User: Here are the two sequences.
Target, a nuclear transport factor 2 family protein from Mucilaginibacter (possibly one domain of it): MIDQHLTDRNKALVRSFYEGGTDSEAKAYGEIFLPEFEVTAPNYLPWGGTSNLQAYLDDVLHQVTAVLDFKRCEIISLVGENEHIIILINIALVGTADRINISEHWTIKDNKALSLWVAYFEPEALMQLIAKNAAAAV
Starting binder, a nanobody: EVQLVESGGGLVQAGGSLRLFCAASGFTFSKSIMAWLRQAPGKRREWVALILPSGYKFYADSVKDRFTISRDNAKNTVSLQMNSLKPEDTAIYFCARVRLGEPPLWGQGTQVTVSS

Backbone model:
Amino acid sequence: MIDQHLTDRNKALVRSFYEGGTDSEAKAYGEIFLPEFEVTAPNYLPWGGTSNLQAYLDDVLHQVTAVLDFKRCEIISLVGENEHIIILINIALVGTADRINISEHWTIKDNKALSLWVAYFEPEALMQLIAKNAAAAV
Amino acid sequence: EVQLVESGGGLVQAGGSLRLFCAASGFTFSKSIMAWLRQAPGKRREWVALILPSGYKFYADSVKDRFTISRDNAKNTVSLQMNSLKPEDTAIYFCARVRLGEPPLWGQGTQVTVSS
Repeated sequence: MIDQHLTDRNKALVRSFYEGGTDSEAKAYGEIFLPEFEVTAPNYLPWGGTSNLQAYLDDVLHQVTAVLDFKRCEIISLVGENEHIIILINIALVGTADRINISEHWTIKDNKALSLWVAYFEPEALMQLIAKNAAAAV
Repeated sequence: EVQLVESGGGLVQAGGSLRLFCAASGFTFSKSIMAWLRQAPGKRREWVALILPSGYKFYADSVKDRFTISRDNAKNTVSLQMNSLKPEDTAIYFCARVRLGEPPLWGQGTQVTVSS
């Protein structure tokens, strides 16, 4: 049974994670995540595997934002069913004209994020940018 | 604490081969970008090769097709196979751990000397 009121509330919450793209988004993280929050990304990425909230805030976000430009992010679609919200985005690679599609799968509980699962469509350009940034840092 | 220990350096004749090893500890090796750098006397340090956690590999143009980087996540090691060595490959070779958005960390290095 789909609770449309719950679904719409969860969709609005998830949409706000992307349309807020400012410094206030970073300051709100502790208010929008449950303590048991986990993020899962493909193992081929430097931030891959499953990370708890502390690792997400301290490590994953810093590496992700070095290569994914959330100020140039477009929502392609946002759908949901109760606590499960799926958002497909097209996002620019930092410092380039290249873009990548990413499917982000949120689970929301008590108006807070419980989990995030991320899939990257055709990640070759992202992998090349990661390598370029790593080589330049040396 | 983060430790990177290079080994396998030495003297080799031009056209020869050498394999370098790097033992890593004090960080999550399997999720880290690893790299080899080198510095010849009087020259700037330059990157040589890097390998992503996935095994995806990148090489500087000067060593492409001659050098191969590899990693063993079970042993926390990264290696550099160097074939068809030239005198201009003479340098101290450093293993490095790279994290995006942070300065890299590298070890003390191992000397490679290629004689003609």
Where does the nanobody sit?

Advisor: Against a largely greasy surface. The binder's Leu37, Trp47, Leu50, Leu52 and Phe58 cover the target's Met127, Ala131, Ala134, Ala135 and Val138, on and just past its last helix. The binder's Ile33, Pro53 and Ser54 reach the target loop around Tyr44 and Pro46. Across the site, the binder's Arg99 forms a salt bridge with the target's Asp59, and its Leu100 lies by Gln63. Residues are numbered sequentially along each chain, not by an antibody scheme. The structures and the effects on binding all come from a prediction model; they are reasonable guesses, not measurements.

User: Start with CDR3. Could you give me your best estimate of whether p.Leu100Gln strengthens, weakens or preserves binding to the target?

Advisor: Weakens, by this estimate, so the starting design remains the current lead. Leu100 packs on the target's Gln63, Ile130 and Ala134, and its backbone hydrogen-bonds to Gln63. Gln100 keeps only the packing on Gln63. A polar amide is probably a poor substitute for a greasy side chain beside Ile130 and Ala134.

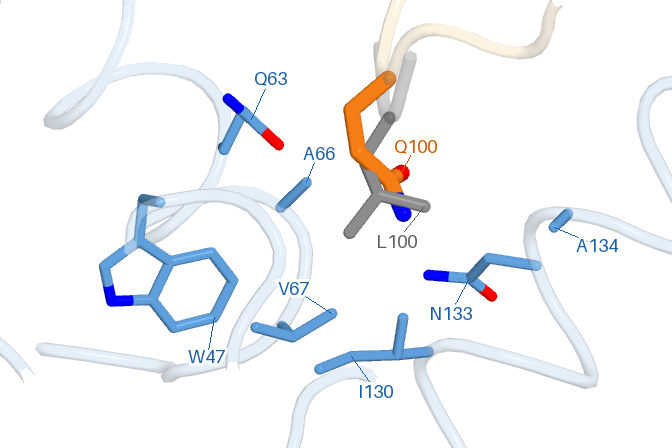
The binder edit p.Leu100Gln near the target's Gln63, Ile130 and Ala134, with the old side chain gray, the new one orange and the target's residues blue. Only one of the repeated predictions is pictured each time, with dashes for its possible hydrogen bonds; a bond that most other predictions lack is treated as absent in the text.

User: Next, CDR2. Say what p.Pro53Asn does to the interaction with the target.

Advisor: Nothing notable; the interaction is predicted to hold, and the current lead stays as it was. Pro53 packs on the target's Pro46. Asn53 still does, and its side chain adds a hydrogen bond to the backbone of Leu45. That bond may do little more than repay the cost of taking a polar group out of water.

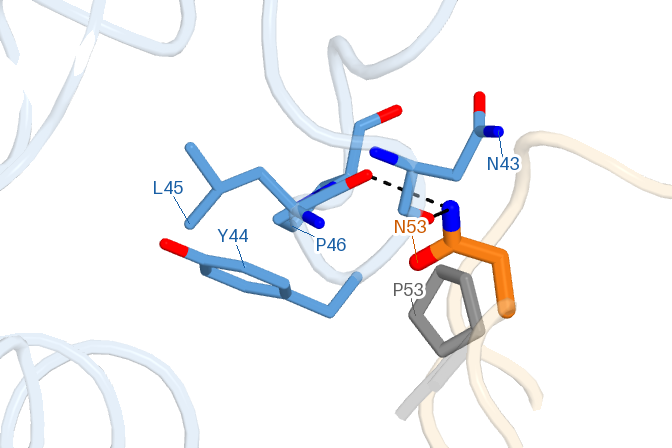
The binder edit p.Pro53Asn beside the target's Leu45 and Pro46.

User: Could p.Pro53Ile together with p.Arg99Val, in CDR2 and CDR3, cost the binder some of its grip on the target?

Advisor: Yes, the predicted grip loosens, and by a lot; neither edit is kept. The model can't settle on a placement for this variant, so its new contacts can't be read. What is at stake is Pro53's packing on Pro46 and Arg99's salt bridge with the target's Asp59. Uncharged Val99 cannot make that bridge, which likely hurts, but the round doesn't separate the two edits.

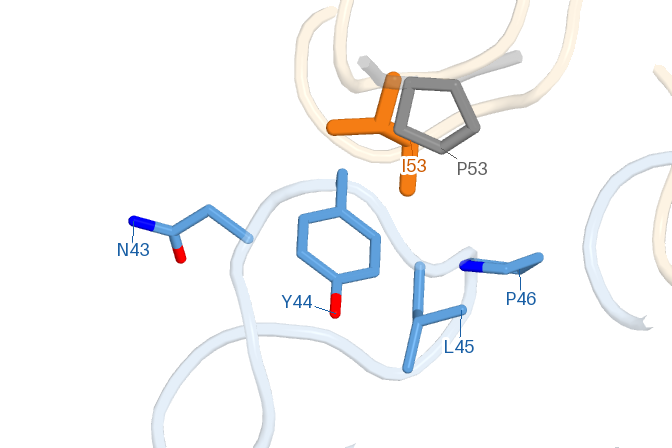
The binder edit p.Pro53Ile near the target's Tyr44, Leu45 and Pro46.

User: Back to position 100. How does p.Leu100Phe change affinity for the target?

Advisor: Probably lowers it, and severely, so Leu100 stays in the current lead. Phe is greasy too, so lost hydrophobic character can't be the explanation. The model finds no trustworthy placement for this variant, and the contacts leave the result unexplained.

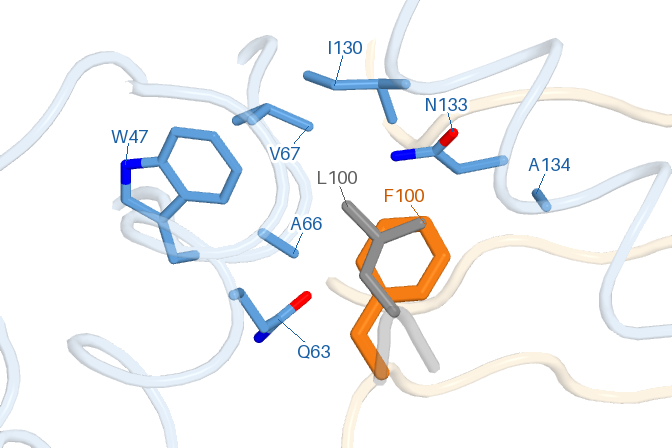
The binder edit p.Leu100Phe near the target's Gln63, Ile130 and Ala134.

User: Would you kindly tell me whether the variant with p.Lys31His in CDR1 and p.Tyr56Phe in CDR2 is a gain or a loss for binding, in your view?

Advisor: Seemingly neither; a predicted wash, and the current lead is unchanged. Lys31 only grazes the target's Pro46, Gly48, Thr50 and Ser51, and His31 grazes Pro46 alone. Tyr56 packs on Met127 and hydrogen-bonds to Glu124; Phe56 keeps the packing but has no hydroxyl for the bond. That bond may be worth little here, though the paired edit could be hiding a cost.

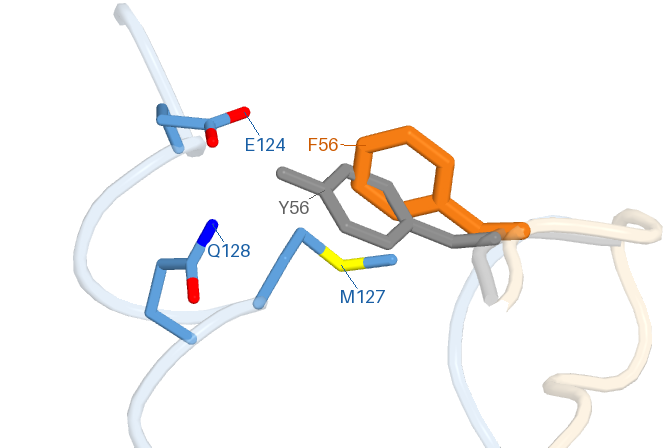
The binder edit p.Tyr56Phe near the target's Glu124, Met127 and Gln128.

User: Would you expect p.Leu100His to help this binder engage the target?

Advisor: No, it should hinder engagement, by this prediction, and Leu100 stays. His100 still packs on the target's Gln63, but the contacts with Ile130 and Ala134 disappear, as does the backbone hydrogen bond to Gln63. As with Gln100, a more polar side chain probably gives up greasy contact without replacing it.

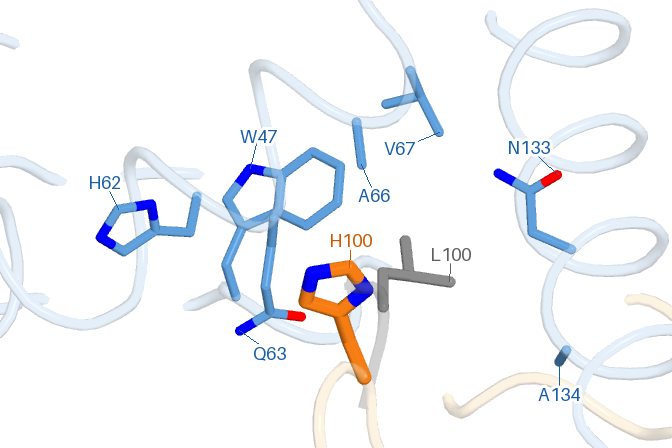
The binder edit p.Leu100His near the target's His62, Gln63 and Ala134.

User: Now three edits at once: p.Ile33Gly in CDR1, p.Ser54Gly in CDR2 and p.Leu100Met in CDR3. Do they strengthen, weaken or preserve binding?

Advisor: They weaken it, by this estimate, and heavily; the current lead stands. The modelled placement is too uncertain to show new contacts. Ile33 had packed on the target's Pro46 and Ala134, and Gly33 has no side chain to do so, a likely cost. How the blame divides among the three edits can't be told.

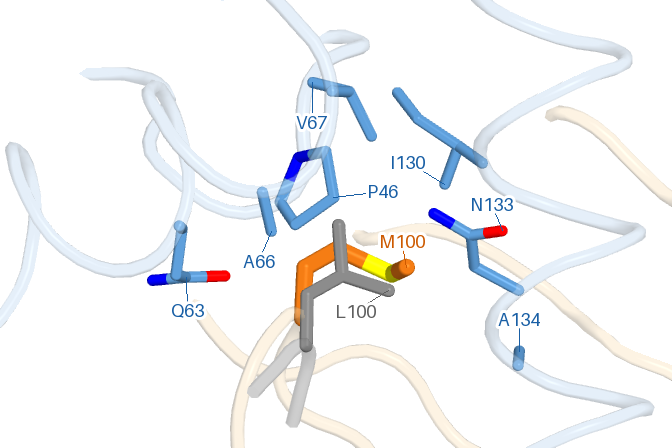
The binder edit p.Leu100Met near the target's Gln63, Ile130 and Ala134.

User: Say what p.Ile33Trp with p.Ser54Tyr does to the interaction.

Advisor: It loosens the interaction, with a large predicted drop, so Ile33 and Ser54 remain. Both edits put a bulky aromatic where a smaller side chain met the target: Ile33 on Pro46 and Ala134, Ser54 on Tyr44. Crowding is a plausible cause, but the variant has no reliable placement to confirm it, and the edits were not tried apart.

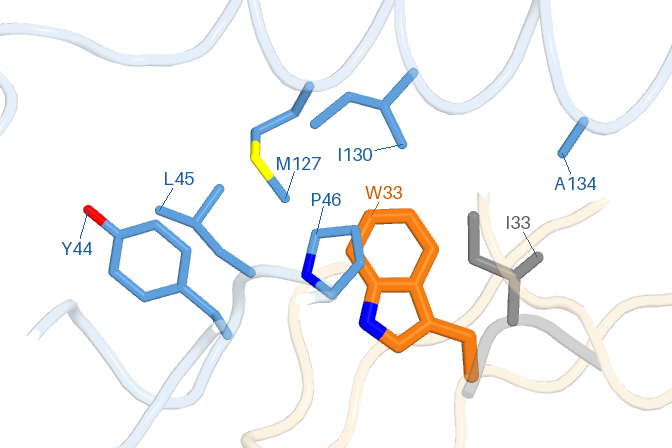
The binder edit p.Ile33Trp near the target's Tyr44, Pro46 and Ala134.

User: Could p.Ile33Val plus p.Ser54Leu cost the binder some of its grip?

Advisor: Yes, the grip is predicted to loosen, though less drastically than with Trp33 and Tyr54. The current lead is unchanged. Val33 holds on to the target's Pro46 but loses Ala134, while Leu54 keeps Tyr44 and adds Asn43. The shorter Val side chain probably costs useful contact, though the pair leaves that unproven.

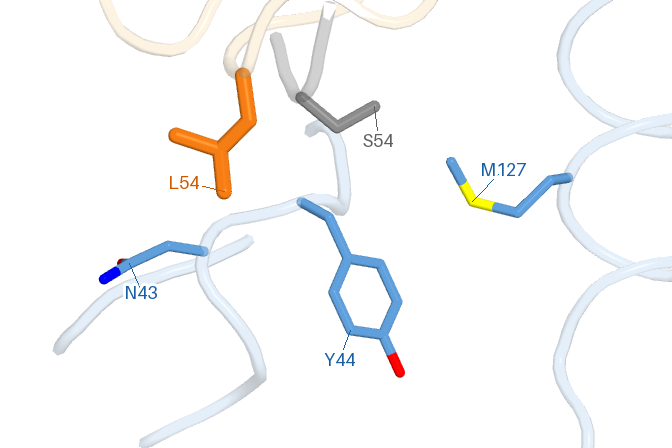
The binder edit p.Ser54Leu near the target's Asn43, Tyr44 and Met127.

User: How do p.Pro53Tyr and p.Arg99Tyr, made together, change affinity for the target?

Advisor: They probably lower it, by a wide margin, and neither is carried forward. The model is unsure how this variant sits, so only the old contacts can be discussed: Pro53 on the target's Pro46, and Arg99 bridged to Asp59. Tyr99 carries no positive charge to pair with Asp59, a likely part of the loss.

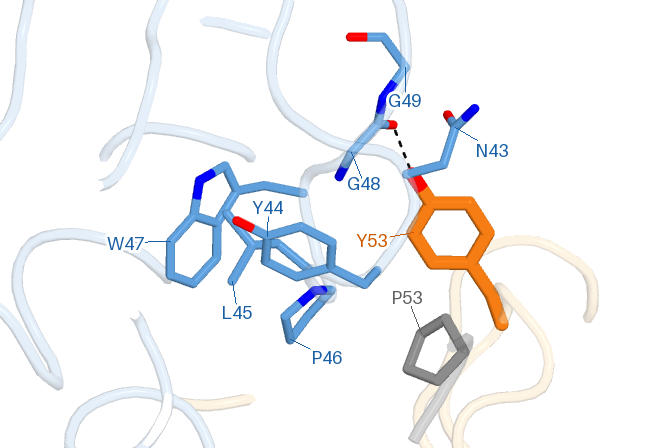
The binder edit p.Pro53Tyr near the target's Tyr44, Leu45 and Pro46.

User: And p.Pro53Leu with p.Arg99Asn: a gain or a loss for binding, in your view?

Advisor: Seemingly a loss, and a large one, so the current lead keeps Pro53 and Arg99. Asn99 is polar but uncharged, so it too lacks what the salt bridge with the target's Asp59 requires. Once more the placement is unreliable, and Leu53 may share the blame.

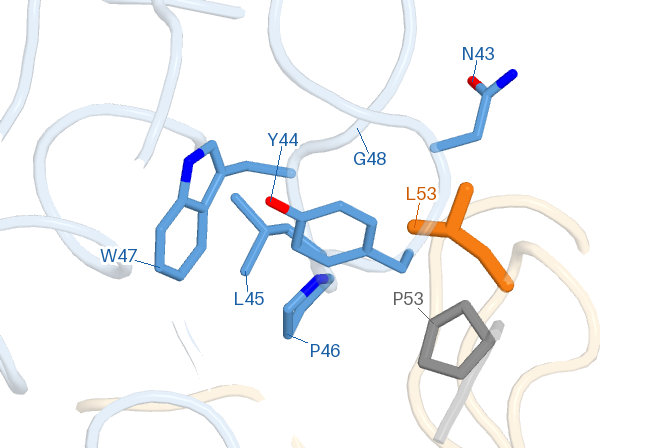
The binder edit p.Pro53Leu near the target's Tyr44, Leu45 and Pro46.

User: Would you expect p.Lys31Arg in CDR1 and p.Phe58Asn in CDR2 to help the binder engage the target?

Advisor: Yes, together they should help, by this prediction, and both enter the current lead. Arg31's side chain hydrogen-bonds to the backbone of the target's Gly48, where Lys31 made only glancing contact. Asn58 merely skims Ala131, on which Phe58 had packed, but the binder's Tyr56 now packs there. The new polar anchor at Gly48 may account for the gain, though the edits aren't separated.

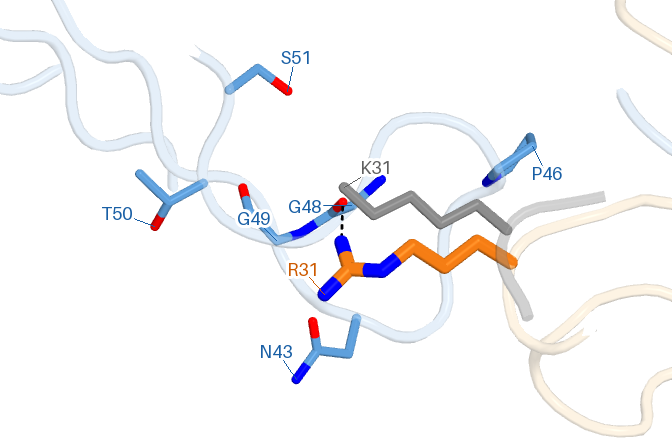
The binder edit p.Lys31Arg near the target's Gly48, Gly49 and Ser51.

User: On that lead, does p.Ser54Gly in CDR2 strengthen, weaken or preserve binding?

Advisor: Strengthens, by this estimate, and Gly54 joins the current lead. The residue itself gives up contact: Ser54 packed on the target's Tyr44, and Gly54 only brushes it. Its neighbors gain, with Arg31 hydrogen-bonding to Ser51 and Pro53 packing on Leu45. Losing the side chain probably lets the surrounding residues settle better. As the only edit in the round, it can take the credit.

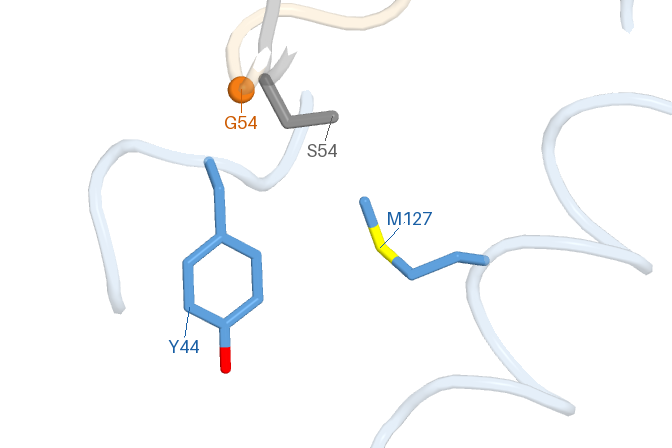
The binder edit p.Ser54Gly near the target's Tyr44 and Met127.

User: Say what p.Gly54Phe, p.Tyr56Asp and p.Leu100Val do together to the interaction.

Advisor: They loosen it, with a large predicted loss, and none is kept. In the current lead, Tyr56 packs on the target's Met127, Gln128 and Ala131, and Leu100 on Gln63, Val67 and Ile130. No dependable placement shows what replaces those contacts. Asp56 would bring a negative charge near the target's Glu124, probably unfavorably, but the three edits can't be untangled.

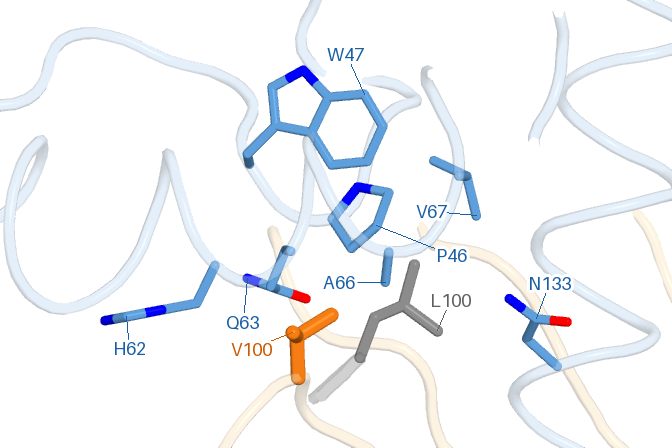
The binder edit p.Leu100Val laid onto the earlier design's pose, near the target's Gln63, Ala66 and Val67.

User: Could p.Val98Ile, in CDR3, cost the binder some of its grip?

Advisor: No, the grip is predicted to stay as before, and Val98 remains in the current lead. Ile98 packs on the target's Ala134, just as Val98 does. Meanwhile the binder's Pro104 loses its contact with Val138. The slightly larger greasy side chain probably fits without earning anything by itself.

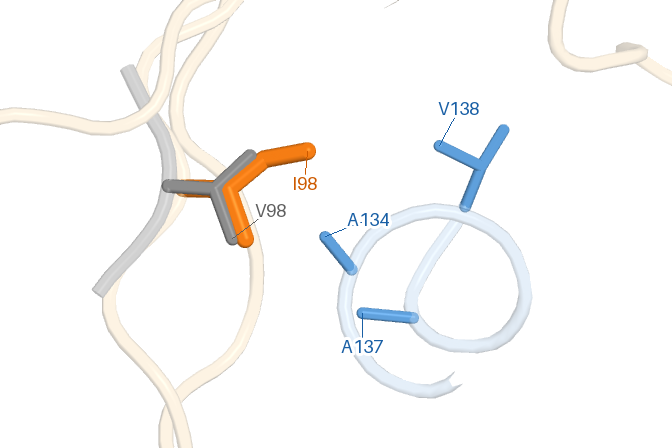
The binder edit p.Val98Ile near the target's Ala134, Ala137 and Val138.

User: How does p.Arg31Lys combined with p.Asn58Leu change affinity?

Advisor: Probably raises it, so Lys31 and Leu58 become part of the current lead. Lys31 still hydrogen-bonds to the backbone of the target's Gly48, but Arg31's packing there and its bond to Ser51 are gone. Leu58 packs on Ala131 and Lys132, where Asn58 scarcely met Ala131. Greasy Leu likely suits Ala131 better than polar Asn, though the gain belongs to the pair.

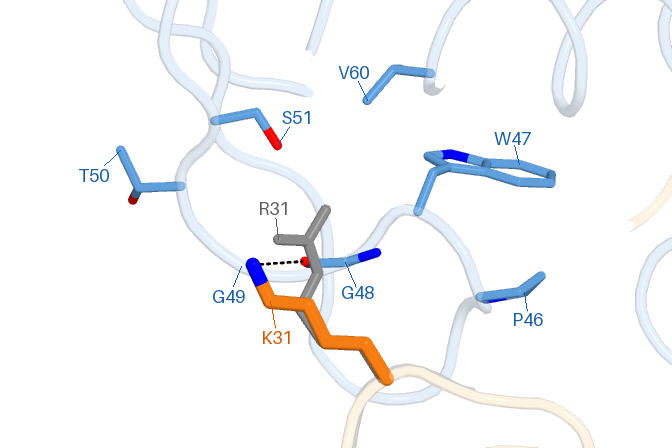
The binder edit p.Arg31Lys near the target's Gly48, Gly49 and Ser51.

User: Three edits in CDR2 now: p.Gly54Ser, p.Tyr56Phe and p.Leu58Phe. A gain or a loss?

Advisor: Seemingly a loss, and a large one by prediction; all three are dropped. Some contacts improve: Ser54's side chain hydrogen-bonds to the backbone of the target's Asn43, and the binder's Glu102 no longer sits near like-charged Asp59. Against that, Phe56 keeps Met127 but loses Gln128 and Ala131, Phe58 gains Met127 but loses Lys132, and the binder's Leu52 loses Ile130. This mixed picture doesn't explain so large a drop.

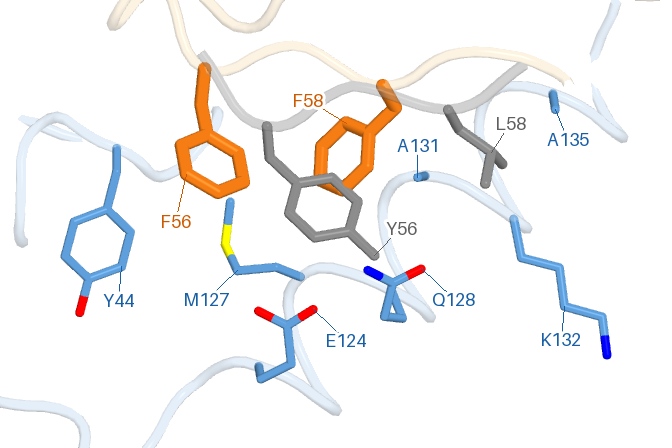
The binder edits p.Tyr56Phe and p.Leu58Phe near the target's Met127, Gln128, Ala131 and Lys132.

User: Would you expect p.Lys31Arg, p.Val98Ile and p.Leu100Tyr to help the binder engage the target?

Advisor: Yes, the trio should help, by this prediction, and all three are carried forward. Arg31 keeps the hydrogen bond to the backbone of the target's Gly48 and packs there too. Ile98 touches Val138 as well as Ala134. Tyr100 gives up Ile130 and Asn133 but keeps Gln63 and adds His62 and Ala66. Elsewhere, Gly54 pairs backbone to backbone with Tyr44, and Glu102 is no longer close to Asp59, though Pro104 loses Ala137. Tyr100's aromatic ring probably suits its new neighbors, but no single edit can claim the gain.

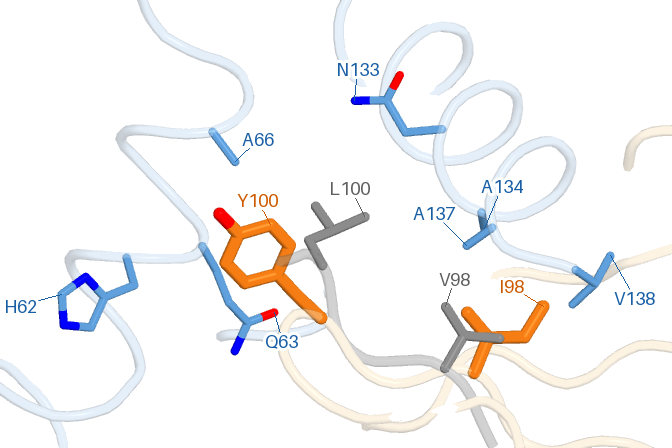
The binder edits p.Leu100Tyr and p.Val98Ile near the target's His62, Gln63, Ala66 and Val138.

User: Which design is best overall, then?

Advisor: This last one, predicted to bind far better than the start. It differs from it by Arg31, Gly54, Leu58, Ile98 and Tyr100.
Best design: EVQLVESGGGLVQAGGSLRLFCAASGFTFSRSIMAWLRQAPGKRREWVALILPGGYKLYADSVKDRFTISRDNAKNTVSLQMNSLKPEDTAIYFCARIRYGEPPLWGQGTQVTVSS

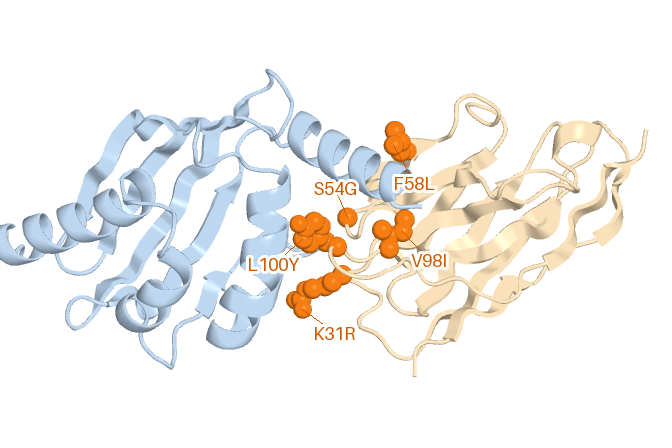
The whole final complex, with the target pale blue, the binder pale orange and the side chains that differ from the start shown as orange spheres.

User: So what does this target want from a binder?

Advisor: The predictions favor a greasy core with a few well-placed polar contacts. Leu37, Trp47, Leu50 and Leu52, never edited, cover the target's last helix and Val138. Ile33 suits the space between Pro46 and Ala134; the sets containing Gly, Trp or Val there all lost. At 58, Leu looks best, though it was only tried alongside other edits. Val and Ile both serve at 98.

Near the loop, position 31 favors a long, positively charged side chain that reaches Gly48's backbone, either Arg or Lys. Position 54 favors Gly, the one gain isolated to a single edit; larger side chains there appeared only in losing sets. Pro53 tolerates Asn, while Ile, Tyr and Leu failed only in company with the loss of Arg99. Keeping Arg99 opposite Asp59 looks wise, since all three uncharged replacements fell far behind, though never tested alone.

Tyr56 is a sensible choice for Met127, Gln128 and Ala131. Phe56 gave one wash and one loss, both in combinations, and an acidic residue near Glu124 is best avoided. Position 100 is the most delicate: Gln, His and Phe each lost alone in place of Leu, yet Tyr belongs to the best design. It was never tried by itself, so its success may depend on the edits around it.